The site on the bacterial flagellar protein FlgN posed a problem of mixed chemistry. Its helices presented leucines, isoleucines, valines and aromatic rings among lysines, arginines and glutamates, so a binder had to cover greasy surface while accommodating the charges beside it. All structures and binding effects described here were computed, and none was measured.

Target sequence: MISEKLLDALNGLENSYQKLIELASLKKEAILINNYDELVKITGLEQKCANDIAAAEKERARTVQTFLKEKGLPADTGLNTLIKGGYVAGDNAAAIAAVRQRLIGLTGELKKKNDENNRLIASSREVIEKSLEFVKGKIGALNSKSPLAGTGAYSNIKKTGPKSAQPRPENLDSSLLDFIV

Starting design: ESLEEEAEKAEKVYEEAKKILEEVIKIGDPKLIRAYIAHLKAIGPDNATLKEFIEILEEELKKN

Co-folded model of the target and the binder:
């Protein structure tokens, strides 16, 4: 039954988005104390969770597309249309409607938390940068003609190159939102 | 810009800031140290890194 498979997929997505929200809260704590080692660890956990969400969303999309073909419905038919048209009937109909509302809320909450974290870390970086400008000027004047800031101390710290197929946490929800909104 | 990219930038700035703190201590000029403490307090006394640096610099002044 599409209702059981759809509910299972939506419940799985809800659980994974809840985990991302928990990780976003832990990330805020790491940002506020400037614990960059912890921030890197949390970012890795977020990527693992993002991979799980991308796989679950792919399966949700496949399940729905198979059903839409069987019923002769447009490929872009959304969840609200399926609910109102009676296509998700039975004992699961109320549960599917409820998890739809919770997912809309969770994806919005996650976006707010990620936007806040991005602003917090940028603000902290800017404050630290301002602290350097003042003292570099003072040290530069004392050392005259000697560049201060460890010029050439720039490391191209290589991270593993971008994995073009790997989902990013900030880009996870567009396909899901198109379906559930 | 991605959150991962922002975190990397912030870490690099933090590491540079630690090197500058070490240089200020190595110079050991109390006028420079007091000026740096005053600057840090003026721009972000609630920032965790700047609080740490203020504490370190104040301890350094006590040695002199």

This 64-residue minibinder had three helices. A script chose the replacements, and each candidate was built on and compared with the best design so far, called the baseline.

## Candidate 1: E1S and L50Q

The binder's terminal E1 grazed target N118, while L50, in helix 3, rested against target V127 and I128. With E1S and L50Q, predicted binding was weaker. Q50 kept V127 but lost I128, S1 brushed target Q47, and binder H39 lost its hydrogen bond to the backbone of target K130. A polar amide was probably a poor cover for that hydrophobic patch, though E1S may have contributed.

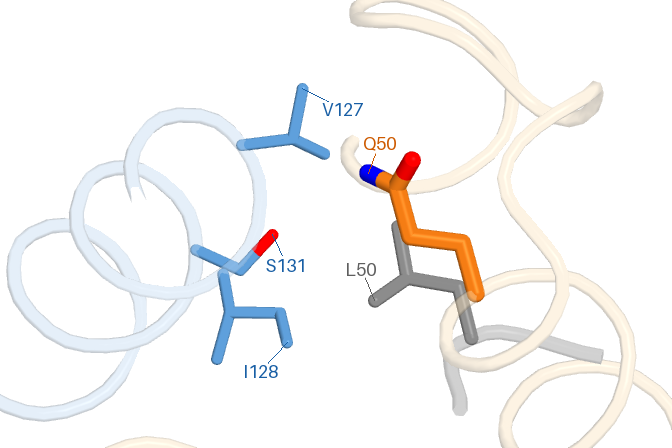
L50Q with target V127, I128 and S131, showing the old side chain in gray, the new one in orange and target residues in blue. These views use one predicted model apiece and draw its polar contacts as dashes; the text goes by what most predictions agree on, which may be fewer bonds.

## Candidate 2: L3I and V13A

Both replacements fell in helix 1, where L3 touched target K27 and N118, and V13 lay against target R125, I128 and E129. Computed binding went down, and the model could not place the binder reliably. Isoleucine branches closer to the backbone than leucine, and alanine has less reach than valine, so either could have loosened the fit.

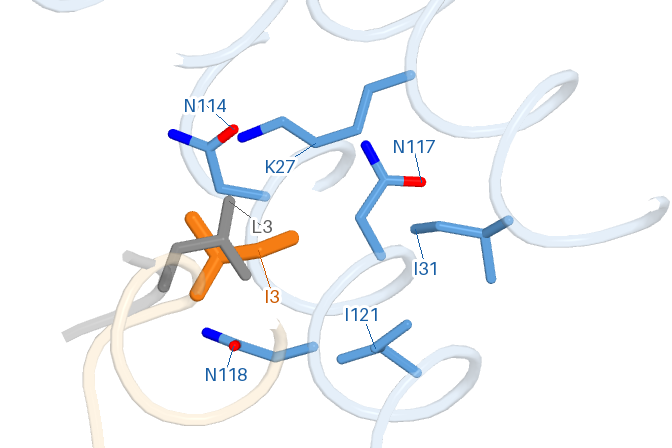
L3I near target K27, N118 and I121.

## Candidate 3: E4D and E23K

E4D shortened a helix 1 side chain that met target T43, and E23K reversed the charge of one that met target I139. The score was essentially unchanged. D4 only skimmed T43 and target Q47, and K23 hardly reached I139, suggesting that neither original contact carried much weight.

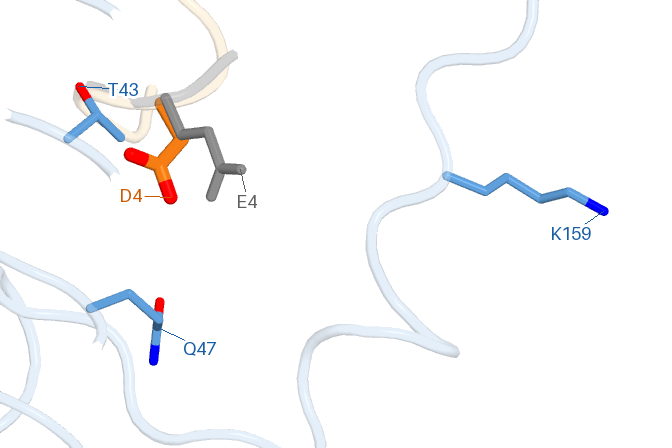
E4D beside target T43, Q47 and K159.

## Candidate 4: L32M

Binder L32, in helix 2, leaned on target K138. Replacing it with methionine left predicted binding about level. M32 turned to target I139, while binder E23 lost its contact there, apparently an even trade.

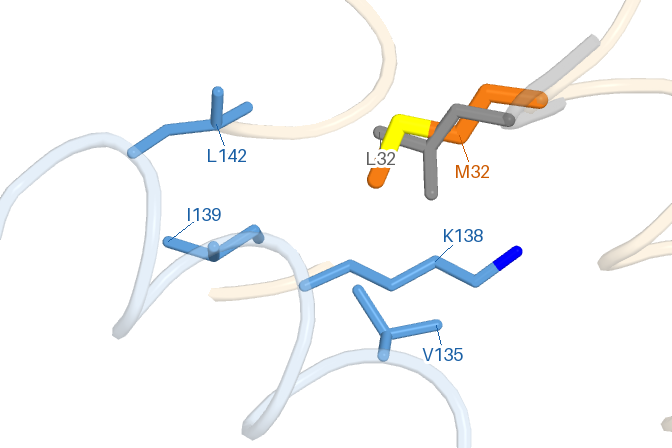
L32M among target V135, K138, I139 and L142.

## Candidate 5: S2Q and E6W

S2, in the binder's opening loop, hydrogen-bonded to target R168, and E6, in helix 1, formed a salt bridge with target R125. The candidate carrying S2Q and E6W was predicted to bind far more weakly. No dependable arrangement emerged. Tryptophan could not preserve the salt bridge and may have crowded the interface, but the change at position 2 could also have been costly.

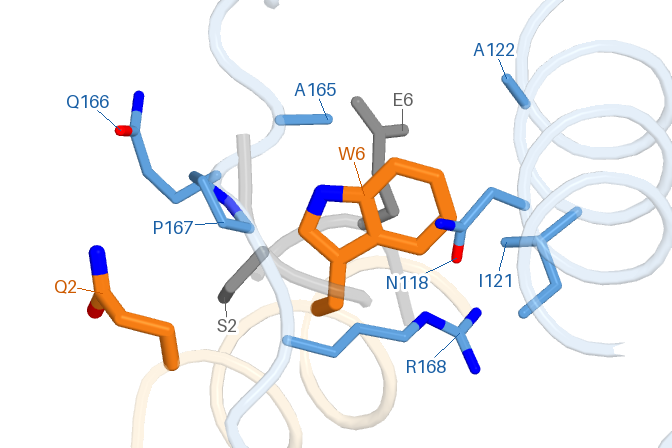
E6W and S2Q with target residues including N118, I121, A122 and R168.

## Candidate 6: E23Q

E23Q neutralized the helix 1 glutamate lying on target I139. By the model, the candidate was about as likely to bind as the baseline. Q23 lightly touched target I139 and N143, and binder L32 slipped off target K138. As with lysine, a negative charge here seemed dispensable.

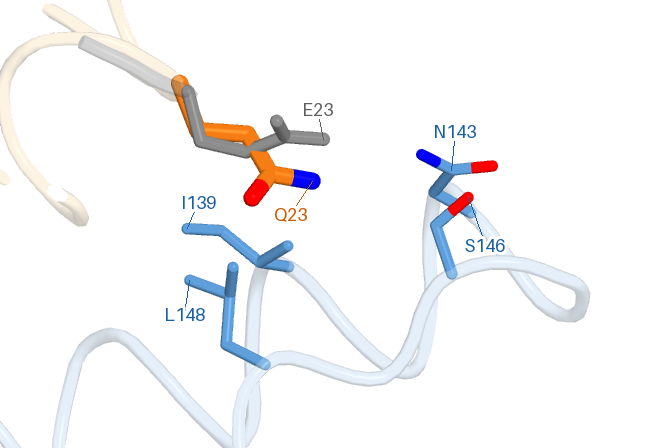
E23Q near target I139, N143 and L148.

## Candidate 7: E1D and E8A

E1D altered the terminal residue that grazed target N118, while E8A trimmed a helix 1 residue with no stable target partner. Computed binding scarcely moved. A8 remained out of contact, and D1 formed a salt bridge with target K159. An ion pair at a mobile, exposed chain end may have been worth little.

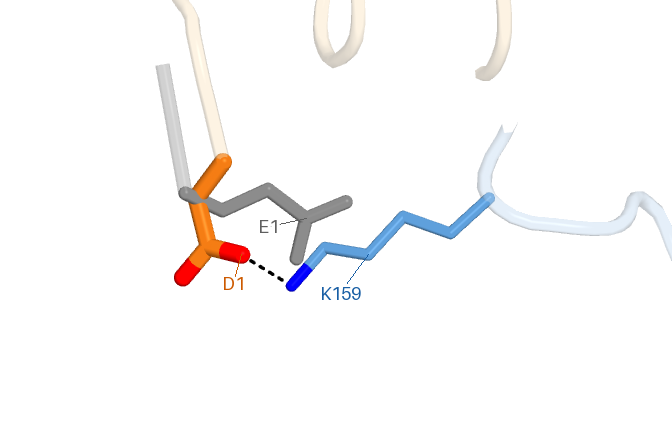
E1D and target K159.

## Candidate 8: A10P and L50M

A10, within helix 1, sat against target Y36 and I121, and L50 covered target V127 and I128. A10P with L50M was markedly inferior by the score, and the binder's position became uncertain. Proline lacks the amide hydrogen needed within a helix, making it the likelier culprit. However, both candidates that replaced L50 fared worse, so methionine could not be cleared.

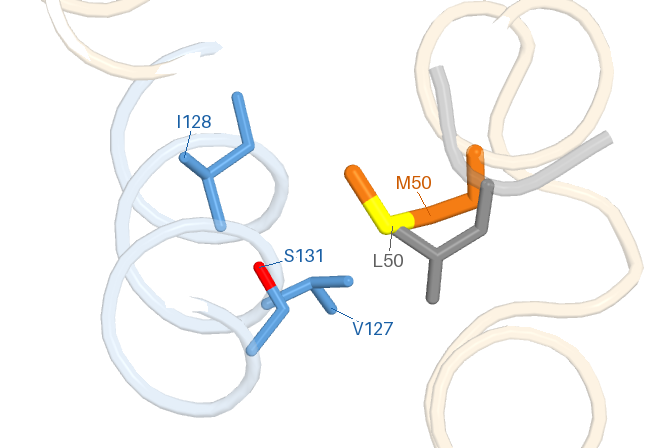
L50M against target V127, I128 and S131.

## Candidate 9: A35E

The small A35, in helix 2, touched target F134. With glutamate in its place, the binder was predicted to bind more tightly. E35 formed a salt bridge with target K138, and binder V24 gained contact with target I139. The longer, acidic side chain probably helped by pairing with a lysine at the edge of the hydrophobic surface. A35E entered the baseline.

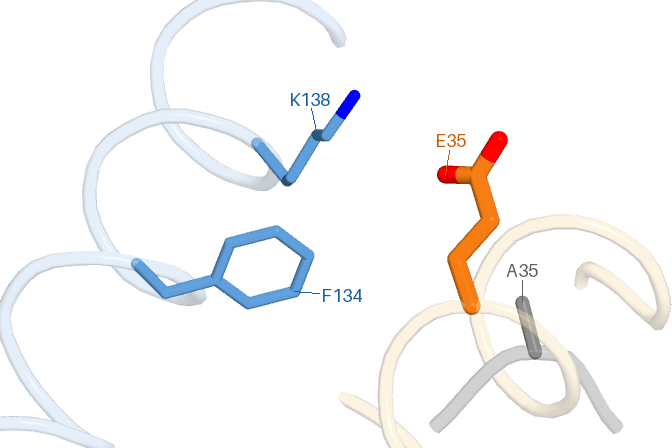
A35E with target F134 and K138.

## Candidate 10: Y36E and H39L

In helix 2, binder Y36 rested on target V135, and H39 on target S131 and F134. Computed binding fell sharply with Y36E and H39L, and the model found no trustworthy placement. Glutamate would have put a charge against hydrophobic surface, while leucine removed histidine's polar ring. Their separate costs remained unknown.

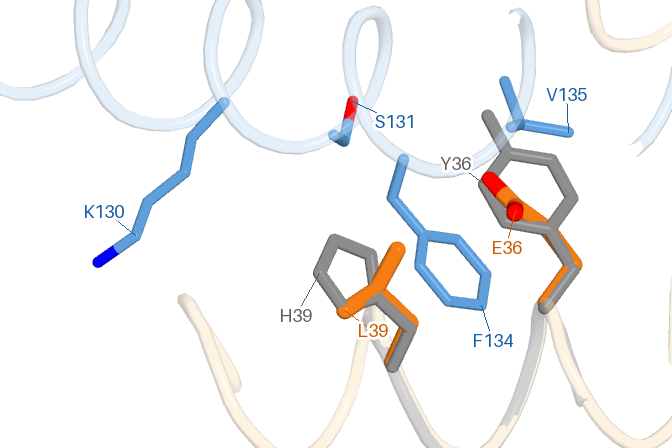
H39L and Y36E, laid onto the earlier design's pose, with target K130, S131, F134 and V135.

## Candidate 11: E16F and E23D

E16F replaced a helix 1 glutamate that touched target L132 and formed a salt bridge with target K136. E23D shortened the residue on target I139. The pair was inferior by the score. F16 kept L132 and reached target Y154 and I157, while D23 touched target L148 and hydrogen-bonded to Y154. These gains apparently did not repay the lost salt bridge and binder I20's lost contact with K136. Since position 23 had tolerated other replacements, E16F was the stronger suspect.

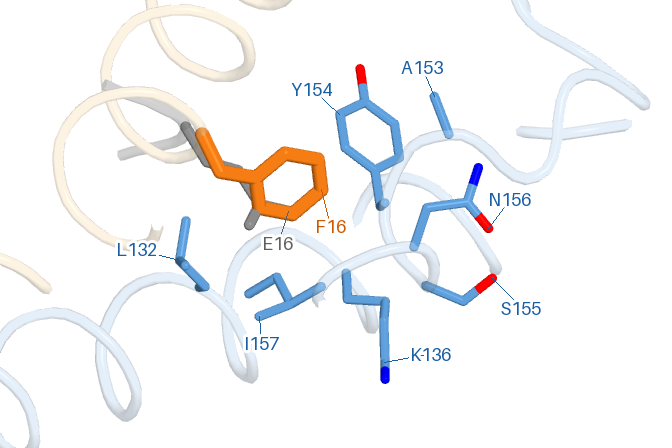
E16F with target L132, K136, Y154 and I157.

## Candidate 12: E11Q and I20Y

E11, in helix 1, touched target Y36 but lay near the like-charged target D37. Farther along, I20 met target L132, V135 and K136. E11Q and I20Y together made predicted binding stronger. Q11 touched target Y36 and V40, and Y20 extended isoleucine's contacts to target I139, which binder V24 relinquished. Binder Y36 also gained target F134. Relief of repulsion and broader aromatic coverage were both plausible causes, and both replacements were carried forward.

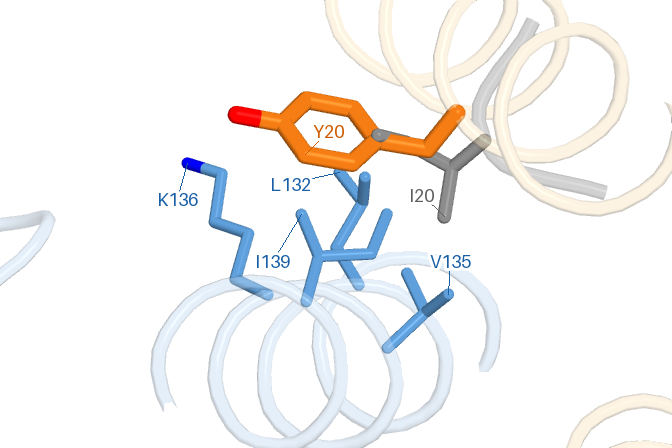
I20Y alongside target L132, V135, K136 and I139.

## Candidate 13: L3F and Y36I

In this baseline, L3 only just reached target K27 and N118, and binder Y36 lay on target F134 and V135. With L3F and Y36I, computed binding went up. F3 nestled among target K27, I31, L39, N117 and I121, while I36 kept tyrosine's partners.

The binder also shifted. Its E6, A7 and A10 gained target A122, I121 and R125, respectively, while its A7, V13 and Y20 lost target L39, R125 and V135. The phenyl ring probably filled space that leucine had left open, although I36 may have helped the binder settle. Both joined the baseline.

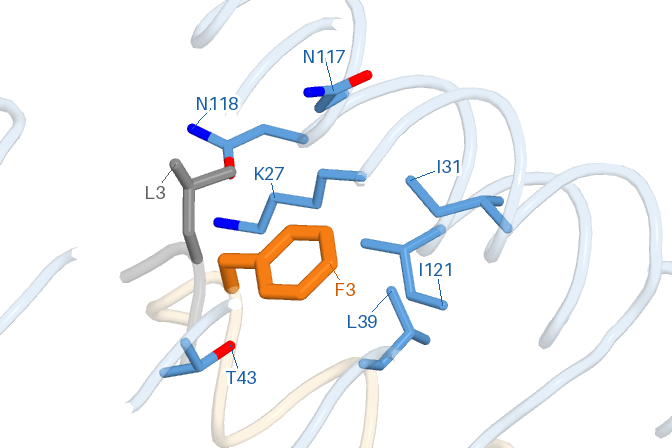
L3F among target K27, I31, L39, N117 and I121.

## Candidate 14: T49I

T49, in helix 3, touched target I128. Isoleucine there made no appreciable difference to predicted binding. I49 kept I128 and added target N34, while binder V13 gained target Y154 and binder E23 lost target I139. Either branched side chain seemed adequate, and threonine stayed.

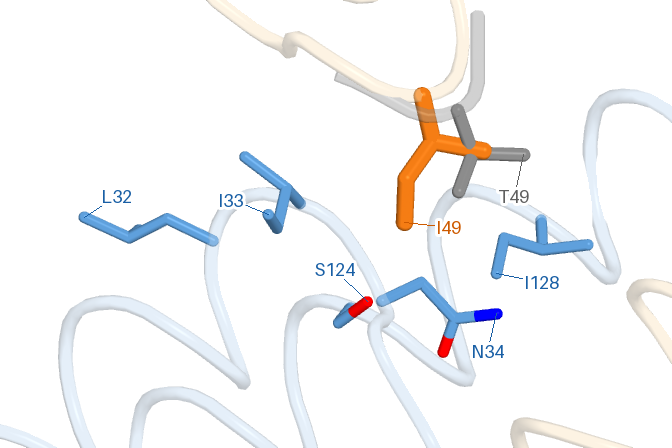
T49I near target N34, S124 and I128.

## Candidate 15: F3I and I43S

F3I removed the ring lodged among target K27, I31, L39, N117 and I121. I43S shrank a helix 2 residue lying on target K130 and S131. By the model, this candidate was much less likely to bind. I3 retained only K27, S43 barely reached S131, and the contacts that binder E6, A7 and A10 had gained in candidate 13 disappeared. Reduced packing at both positions was the likely cause, with neither replacement tested alone.

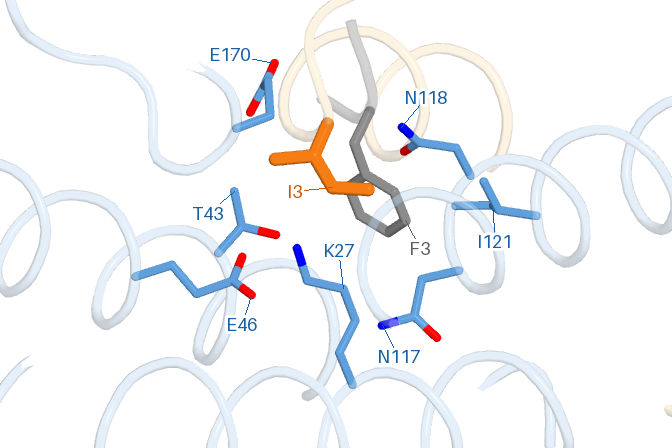
F3I with target K27, N117, N118 and I121.

## The resulting design

Candidate 13 was the best overall, carrying L3F, E11Q, I20Y, A35E and Y36I. Its predicted binding was far stronger than that of the start, and its interface was modelled with confidence.

Final design: ESFEEEAEKAQKVYEEAKKYLEEVIKIGDPKLIREIIAHLKAIGPDNATLKEFIEILEEELKKN

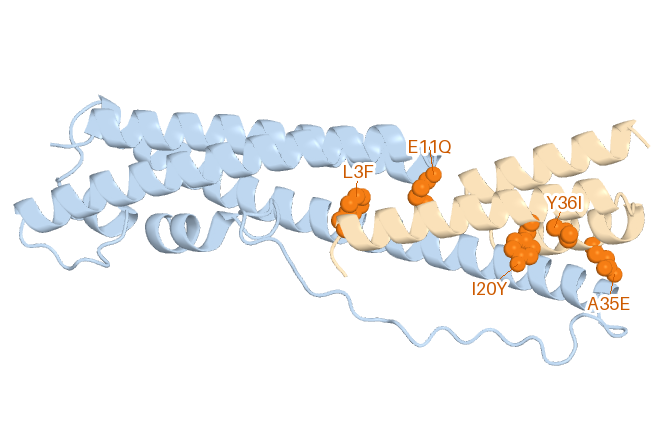
The final complex, with the target pale blue, the binder pale orange and side chains differing from the start as orange spheres.

## What FlgN asked of a binder

The predictions favored hydrophobic coverage bordered by complementary charges. On binder helix 1, that meant phenylalanine at position 3, against target I31, L39 and I121, and tyrosine at 20, across target L132 and I139. Neutral glutamine at 11 suited the neighborhood of target D37. Binder V13, I36, I43 and L50 supplied nonpolar packing along the target stretch from V127 to V135, with binder H39 against target F134.

Binder glutamates at 6, 16 and 35 paired with target R125, K136 and K138. Only A35E was an improvement traced to a single replacement, and the other preferences rested on paired changes. Binder positions 4, 8, 23, 32 and 49 tolerated some variation.

The predictions argued against giving up those salt bridges for aromatic bulk, placing proline within helix 1, using isoleucine at position 3, and making the packing residues at 13, 36, 43 and 50 too short or too polar to cover their target partners.